Substitutions in an antibody Fv against a cupin domain

A surface that mixes exposed aromatic rings, charged side chains and open backbone poses a chemical problem: a binder must cover the rings without leaving buried polar groups unpaired. The target here, an (S)-ureidoglycine aminohydrolase cupin domain-containing protein, presented such a surface across its strands and loops. All structures and outcomes below were predicted computationally, and none was tested by experiment.

Target sequence: MEIKIEHQPSQEYLKDLGVFKWAIWEKEVSKFPWTYDTEETCYFLAGDVIVTPDGGQPVQMGKGDLVTFPAGMSCMWEIISDVKKHYYFF

Starting Fv: VH: EVQLVESGGGLVQPGGSLRLSCAASGFTVSDYMMHWVRQAPGKGLEWVASIIPLLSMISYADSVKGRFTISADTSKNTAYLQMNSLRAEDTAVYYCARGPGASPSGLFHFAYWGQGTLVTVSS VL: DIQMTQSPSSLSASVGDRVTITCRASQSISSLFAWYQQKPGKAPKLLIYSASKLQSGVPSRFSGSRSGTDFTLTISSLQPEDFATYYCQQVDGGTLVRTFGQGTKVEIK

Predicted structure:
């Protein structure tokens, strides 16, 4: 299972995906476990985050990243600075 | 064994308030997505509200937004639905539900259900 | 807004028949889709989640499938205990709003 990150995609690409029509989630500094039953794609407007898949290496992500979390992944989320992101669950 | 027991239903006048409780056992409420779903007499199912305590994520159906508040209390292992400004169309059996996966699942469907508590809003 | 059109509203079938119930979403192709069974006076029971995954304890004669925006519940060989009303349910992946279909009443001939 692999987290996919596209750093700083173009505004045109994000618009074509419809990202800015997706709802926004905000979360303060925190740490929590999570399991993805289905794929999530999100675009970070703010924040600095480390997501560590169970049995895998930590992955850093944040503002300006388009990130896809694979279905079936269990992980630990660590929010280092307050997050704001668009999201879509597939 | 996963169990959900709703309470707090009853007869209330329009404009009144009720608080429903969903006492959970066999799992820790704060680790799961918890839901309220209602069914008016002789009608279909209608989702009302959901909470994921770990994510501080709460969502409401448009029909209840601004009037109902979902919450969870870890120390009592209980989810709540505070219902204010009640209307006749809020009359229904209210079910508490939990997702199918293990803690802390992101599942968005209703795998475990309580037996329901009846709310009647009538003059 | 995603609208769910569930069909048929009711059906009659004999024990042993293959039964198919369909829900069509007006847009959006998310796997956040489930089927429920409800018997009179009882809470609903989850049958299928994530469009095609069988919930634990549900008989294998129940299956779910997806083709584009069409979602289907199939009972491969109808049993007397399958008399019930069936509801589809979707979750909008971008808002998490949940919508049920209006239900399908299955009656045993």
């Amino acid at each position: 299972m692999e987290i996919k990150i596209e750093h700083q995609p173009s505004q045109e690409y994000l618009k074509d995906l419809g990202v800015f029509k997706w709802a926004i989630w905000e979360k303060e500094v925190s740490k929590f476990p999570w399991t993805y039953d289905t794929e999530e794609t999100c675009y970070f407007l703010a924040g600095d985050v480390i997501v560590t898949p169970d049995g895998g290496q930590p992955v850093q992500m944040g503002k300006g990243d388009l990130v896809t979390f694979p279905a079936g992944m269990s992980c630990m989320w660590e929010i280092i600075s307050d997050v704001k992101k668009h999201y879509y669950f597939f | 064994e996963v169990q959900l027991v709703e309470s707090g239903g009853g007869l209330v006048q329009p404009g009144g308030s009720l608080r429903l409780s969903c006492a959970a056992s066999g799992f820790t409420v704060s680790d799961y997505m918890m839901h309220w779903v209602r069914q008016a007499p002789g009608k279909g199912l209608e989702w009302v509200a959901s909470i994921i305590p770990l994510l501080s994520m709460i969502s409401y159906a448009d029909s209840v937004k601004g009037r109902f508040t979902i919450s969870a209390d870890t120390s009592k292992n209980t989810a709540y639905l505070q219902m204010n400004s009640l209307r006749a169309e809020d009359t229904a059996v209210y079910y508490c539900a939990r997702g199918p996966g293990a803690s802390p699942s992101g599942l968005f469907h209703f795998a475990y259900w309580g037996q329901g508590t009846l709310v009647t809003v009538s003059s | 807004d995603i609208q769910m059109t569930q069909s048929p509203s009711s059906l009659s079938a004999s024990v042993g028949d293959r039964v198919t119930i369909t829900c069509r979403a007006s847009q959006s192709i998310s796997s956040l889709f489930a089927w429920y069974q409800q018997k009179p006076g009882k809470a609903p029971k989850l049958l299928i989640y994530s469009a095609s995954k069988l919930q634990s304890g549900v008989p294998s004669r129940f299956s779910g499938s997806r083709s584009g925006t069409d979602f289907t519940l199939t009972i491969s060989s109808l049993q007397p205990e399958d008399f019930a009303t069936y509801y589809c349910q979707q979750v909008d992946g971008g808002t998490l709003v949940r919508t049920f279909g209006q239900g399908t009443k299955v009656e045993i001939k």

Residues are numbered sequentially along each chain. Initially, heavy-chain CDR-H2 covered target W25, F32 and W34, CDR-H3 ran along target P33 to D37 and reached F89, and the light chain met target A23, T38, Y87, F89 and F90. Each design was built on, and compared with, the best design so far.

Heavy-chain P100I was predicted to diminish binding. Neither side chain at this CDR-H3 position held a steady target contact, so any explanation was indirect; proline may have helped shape the loop.

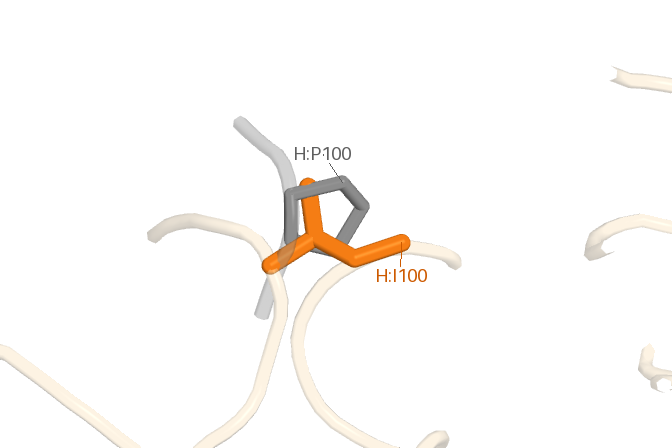
Heavy-chain P100I, with no target residue near enough to draw; close-ups show old side chains in gray, new ones in orange and target residues in blue. Throughout, dashed lines are the polar contacts of just the one model drawn; a bond that most other predictions lack is treated as absent in the text.

Heavy-chain A102P + light-chain S31K came out behind in the prediction. Position 102 made no lasting contact either way. In CDR-L1, lysine kept the backbone pairing with target F90 but lost serine's additional hydrogen bond to that backbone, a plausible cost, though not an isolated one.

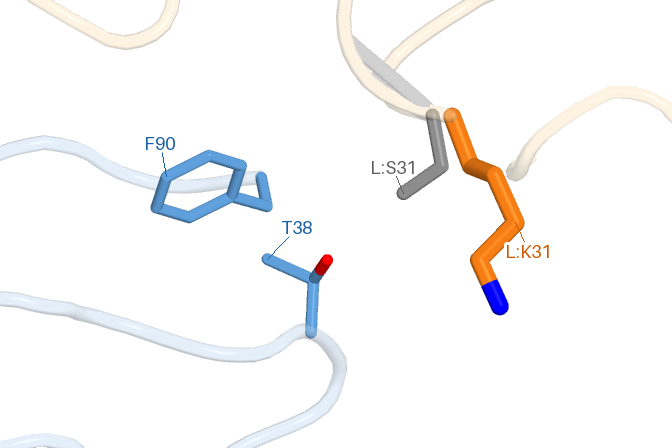
Light-chain S31K beside target T38 and F90.

Light-chain S30D + G93D was expected to hurt severely. S30 had grazed target Y88, F89 and F90, while G93 in CDR-L3 had paired its backbone with target F89. The variant could not be placed reliably, so its contacts were unknown. Carboxylates, which are costly to bury, may have suited this aromatic stretch poorly.

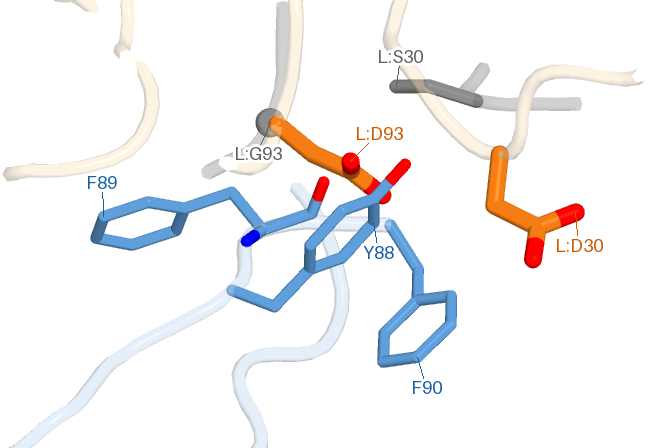
Light-chain G93D and S30D laid onto the earlier pose, with target Y88, F89 and F90.

Heavy-chain I52M + P104T + light-chain S30V was predicted to boost binding, and became the best design so far. Methionine retained isoleucine's contact with target W34. P104 had rested against target P33 and W34; threonine instead hydrogen-bonded to the target T35 backbone and lay against Y36 and F89. Unlike proline, it offered both a backbone NH and a hydroxyl. Valine turned a glancing contact into nonpolar packing with target F90. Heavy-chain S105 gained a backbone bond to target D37, while heavy-chain L55 and M57 lost their packing against target W25. No single substitution could be credited.

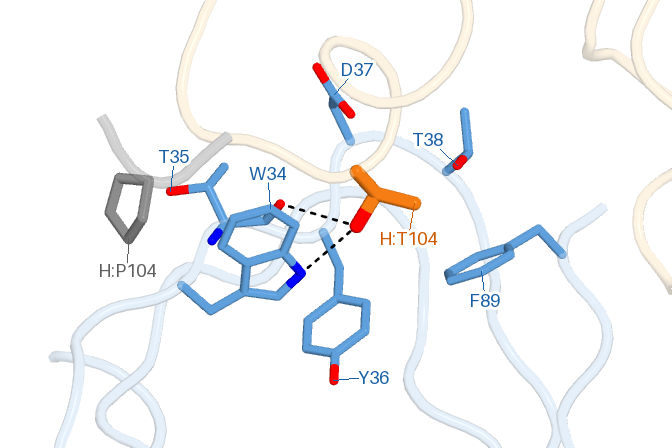
Heavy-chain P104T, with the old binder laid onto the new pose, among target W34, T35, Y36, D37, T38 and F89.

Heavy-chain S103G + T104R fell far behind in the prediction. S103 had contacted target T35 and hydrogen-bonded to D37, and T104 had bonded to the target T35 backbone; their replacements only brushed the surface. Heavy-chain S105 took over the bonds to target T35 but gave up those to D37, suggesting that the loop had slipped without its small hydroxyl side chains.

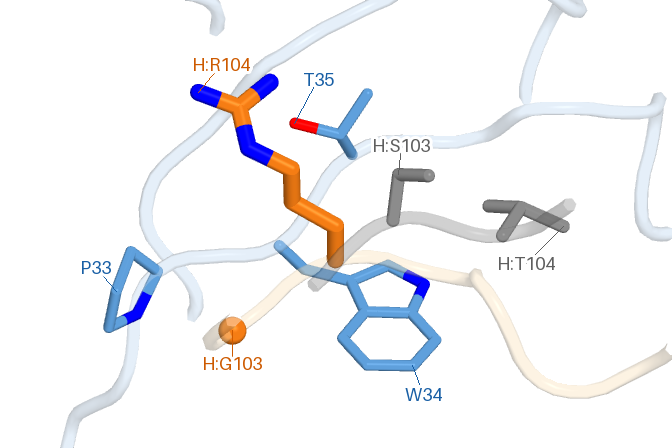
Heavy-chain T104R and S103G, with the old binder laid onto the new pose, near target P33, W34 and T35.

With heavy-chain L54Q, predicted binding was essentially unchanged, and leucine stayed. Both residues bonded to target K27 through their backbone, which probably made the side chain unimportant.

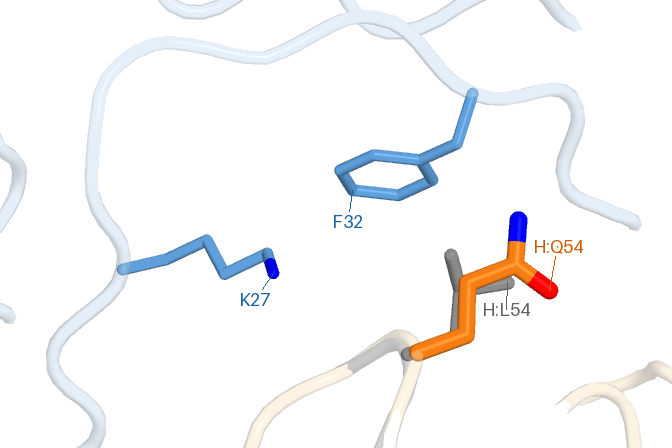
Heavy-chain L54Q beside target K27 and F32.

Heavy-chain M57Q + S103R + L107I was expected to be a much weaker binder. Glutamine firmed up a marginal contact with target W25 and hydrogen-bonded to Y87. However, R103 traded target T35 and D37 for P33, I107 lost leucine's packing against target W34 and F89, and heavy-chain S105 lost its backbone bond to target D37. The CDR-H3 losses apparently outweighed the gains.

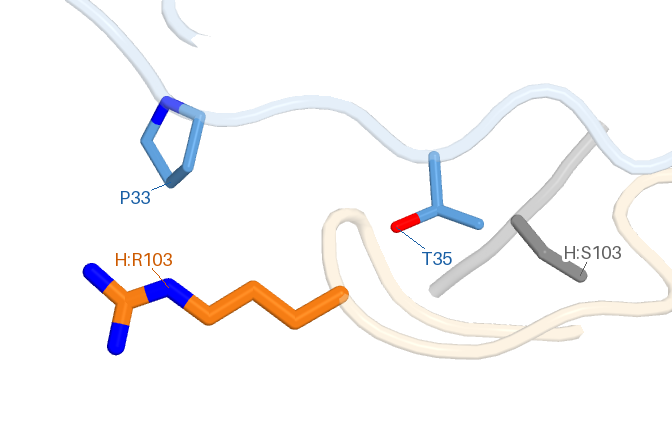
Heavy-chain S103R, with the old binder laid onto the new pose, near target P33 and T35.

For heavy-chain S56T + F108Y, the prediction was diminished binding. Threonine hydrogen-bonded to target K27, which serine had only skimmed, and tyrosine met target F89 as phenylalanine had. These contacts did not explain the decline.

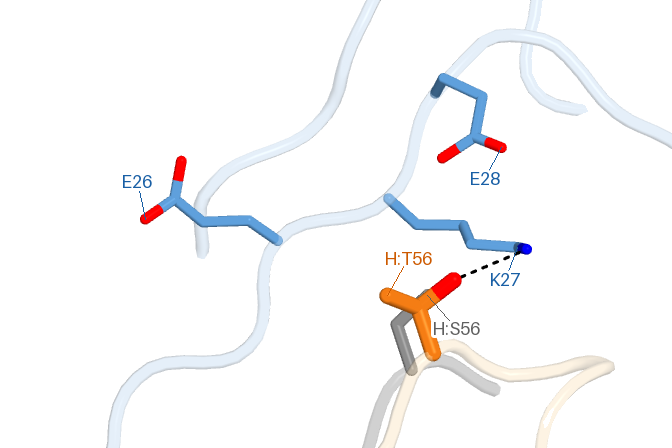
Heavy-chain S56T beside target E26, K27 and E28.

Light-chain S31T + L32W was expected to hurt. Position 31 remained at the fringe of target F90, but tryptophan lay against target T38 and F89 whereas leucine had covered F90. Heavy-chain S105 also lost its backbone bond to target D37, so the bulky indole may have disturbed the neighboring loop.

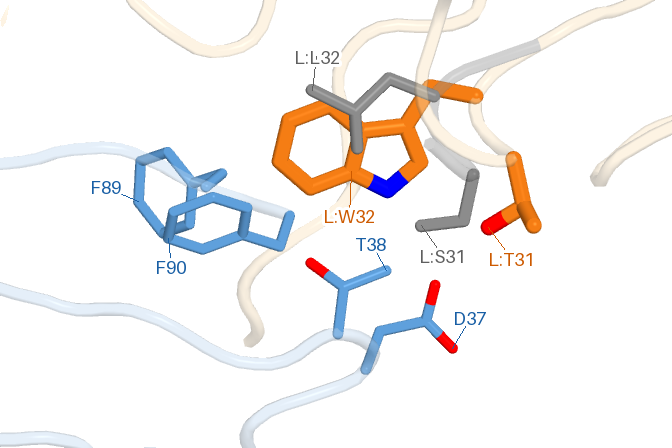
Light-chain L32W and S31T with target D37, T38, F89 and F90.

Light-chain T95N came out ahead in the prediction and was carried forward. Threonine had grazed target A23, and asparagine grazed both A23 and Y87. Such faint contacts explained little; removing a β-branched residue may have eased the CDR-L3 turn.

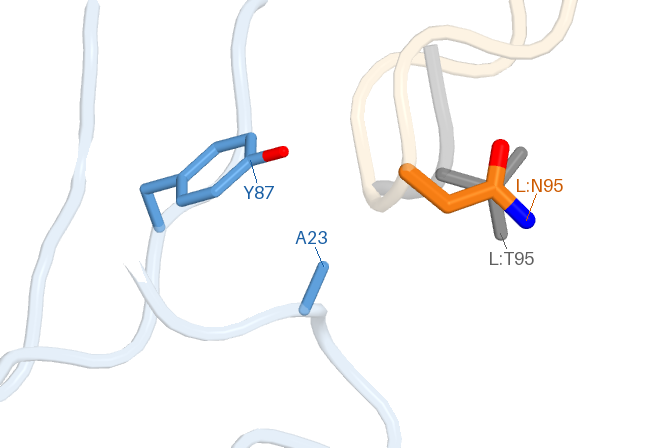
Light-chain T95N near target A23 and Y87.

Heavy-chain S56D + A102L was expected to be a weaker binder. Aspartate replaced serine's hydrogen bond to target K27 with a salt bridge, but sat near the like charge of target E28. L102, unlike alanine, paired its backbone with target T35, and light-chain S31 gained a backbone bond to target F90, while heavy-chain M52 lost target W34. Repulsion and lost packing may have outweighed the new bonds.

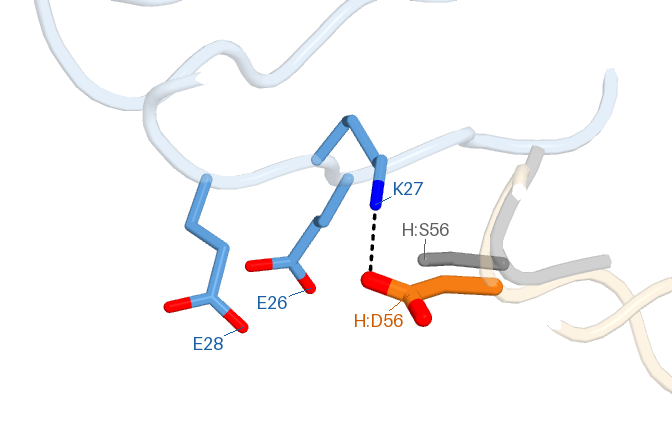
Heavy-chain S56D beside target E26, K27 and E28.

Light-chain S50H made no clear difference to predicted binding and was not kept. Histidine reached from CDR-L2 to lie against target T38, which serine had scarcely met, but this peripheral contact seemed to add little.

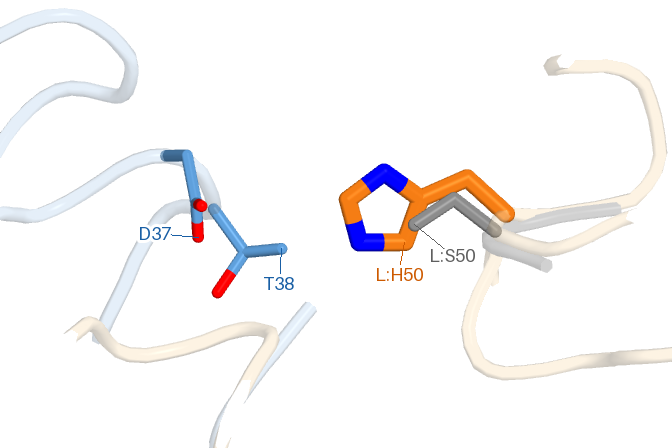
Light-chain S50H near target D37 and T38.

Heavy-chain A102P + light-chain I29G + N95S came out about level in the prediction and was set aside. All three positions touched the target only lightly before and after, while light-chain S31 gained contact with target T38. Serine, also unbranched, may have served at position 95 much as asparagine did.

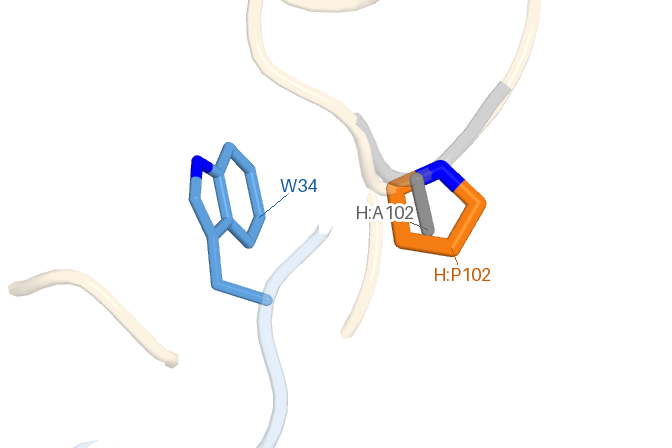
Heavy-chain A102P near target W34.

Heavy-chain L55V + light-chain S50T + L96F was predicted to diminish binding sharply. L55 had covered target F32 and W34 and bonded through its backbone to W25; valine met target K31 and M76 instead. Light-chain F96 moved onto target F32 and W34, abandoning leucine's partners Y87 and F89, and light-chain L32 lost target F90. Position 50 stayed marginal. Altering both leucines' shapes had apparently displaced the Fv.

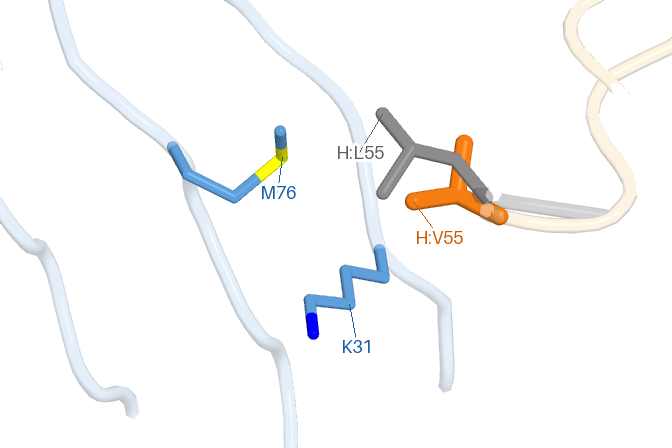
Heavy-chain L55V, with the old binder laid onto the new pose, near target K31 and M76.

Heavy-chain L55D + A102Y + light-chain S50P was expected to hurt greatly. Aspartate hydrogen-bonded to target W25 and touched K27 but no longer covered F32 and W34, while the other two positions remained peripheral. Heavy-chain M52 lost target W34, and heavy-chain L54 and S56 lost their bonds to target K27, suggesting that L55 had anchored CDR-H2.

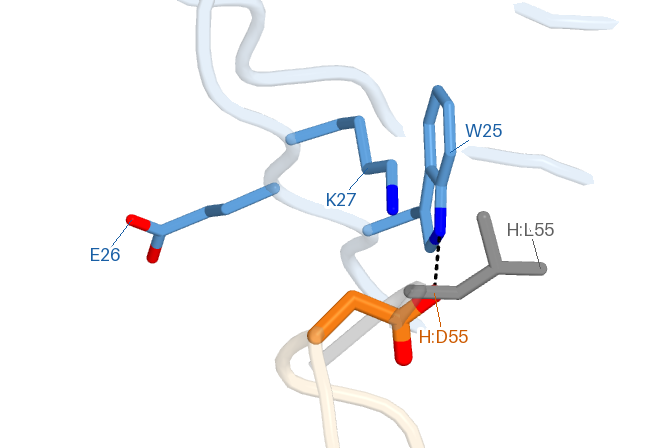
Heavy-chain L55D, with the old binder laid onto the new pose, near target W25, E26 and K27.

Heavy-chain L55E + light-chain L32F + K53N finished far behind in the prediction. Glutamate kept none of leucine's contacts, consistent with a charge being ill suited to that aromatic patch. Light-chain F32 exchanged target F89 and F90 for T38, light-chain N53 lost a slight touch on target D37, and light-chain S31 lost a bond to the target F90 backbone.

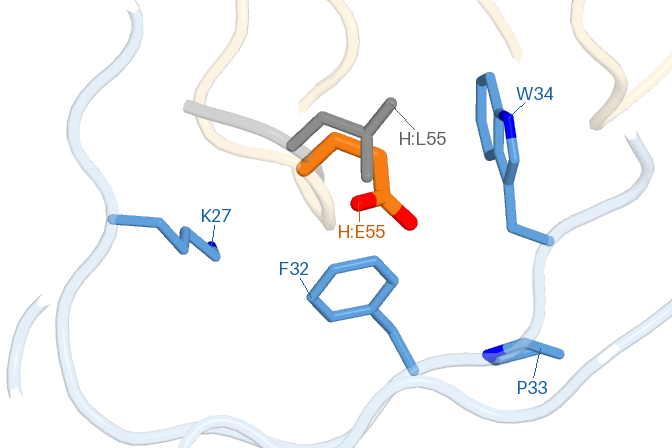
Heavy-chain L55E with target K27, F32, P33 and W34.

Heavy-chain H109Y + light-chain V91T was expected to help, and both substitutions were retained. Neither position held a steady target contact before or after. They may have supported CDR-H3 and CDR-L3 from within the Fv, but the contacts offered no explanation.

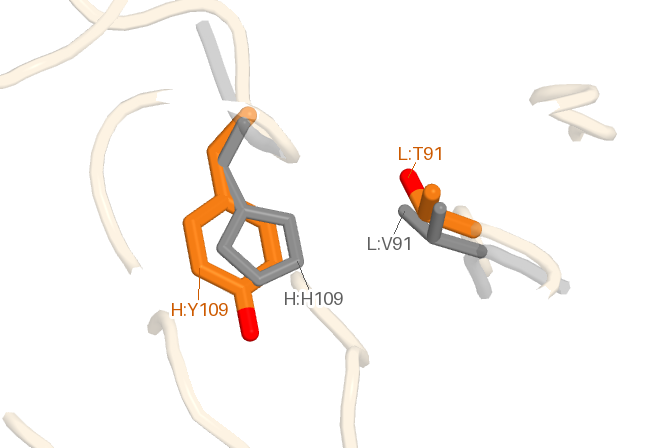
Heavy-chain H109Y and light-chain V91T, with no target residue near enough to draw.

Heavy-chain S56N + light-chain G94A + V97I left predicted binding about the same and was not adopted. N56 hydrogen-bonded to target E28 in place of K27. A94 kept glycine's backbone pairing with target A23 and added packing against W22 and Y88, while position 97 stayed clear of the target. Gains and losses may have balanced.

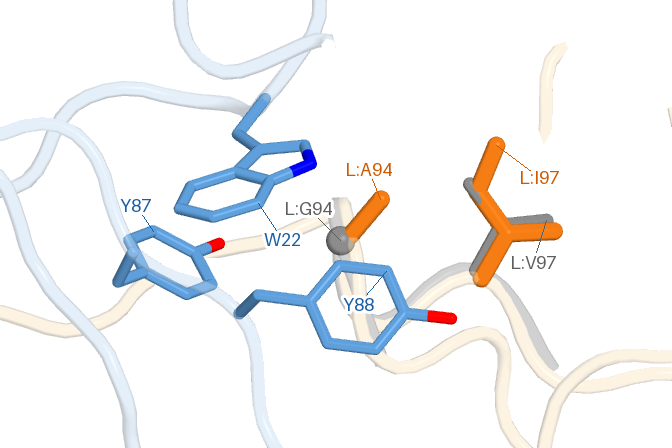
Light-chain G94A and V97I with target W22, Y87 and Y88.

The best design overall carried heavy-chain I52M + P104T + H109Y and light-chain S30V + V91T + T95N. It was expected to be a much stronger binder than the starting Fv, and its interface was modelled with confidence.

Final Fv: VH: EVQLVESGGGLVQPGGSLRLSCAASGFTVSDYMMHWVRQAPGKGLEWVASIMPLLSMISYADSVKGRFTISADTSKNTAYLQMNSLRAEDTAVYYCARGPGASTSGLFYFAYWGQGTLVTVSS VL: DIQMTQSPSSLSASVGDRVTITCRASQSIVSLFAWYQQKPGKAPKLLIYSASKLQSGVPSRFSGSRSGTDFTLTISSLQPEDFATYYCQQTDGGNLVRTFGQGTKVEIK

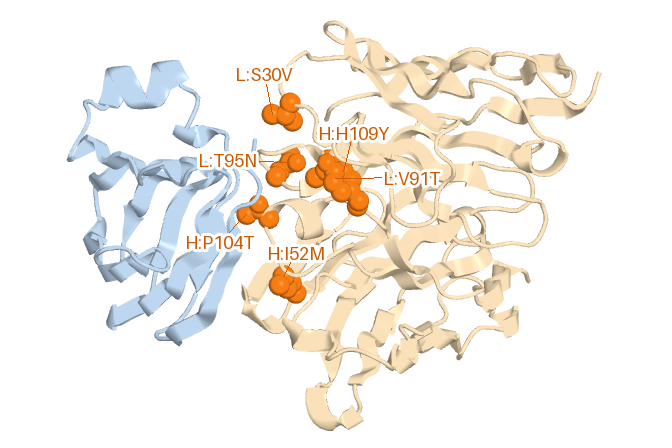
The final complex, with the target pale blue, the binder pale orange and side chains differing from the start as orange spheres.

The predictions favored aliphatic cover for the target's aromatic rings: heavy-chain M52, L55 and L107 at target F32 and W34, and light-chain V30, L32 and L96 at target Y87, F89 and F90, assisted by heavy-chain F108. Along target T35 to T38 they favored small hydroxyl residues, heavy-chain S103, T104 and S105, all of which bonded to target D37 in the final model. Backbone pairing by light-chain G93 with target F89 and light-chain G94 with target A23 completed the site, with alanine apparently tolerated at 94.

They disfavored designs with acidic residues against the aromatic patches or near target E28, arginine at heavy-chain 103 or 104, or large rings at light-chain 32 or 96, although these substitutions were only tried in combinations. Added peripheral contacts brought little predicted benefit, whereas residues with little or no target contact, such as heavy-chain P100 and light-chain N95, still mattered.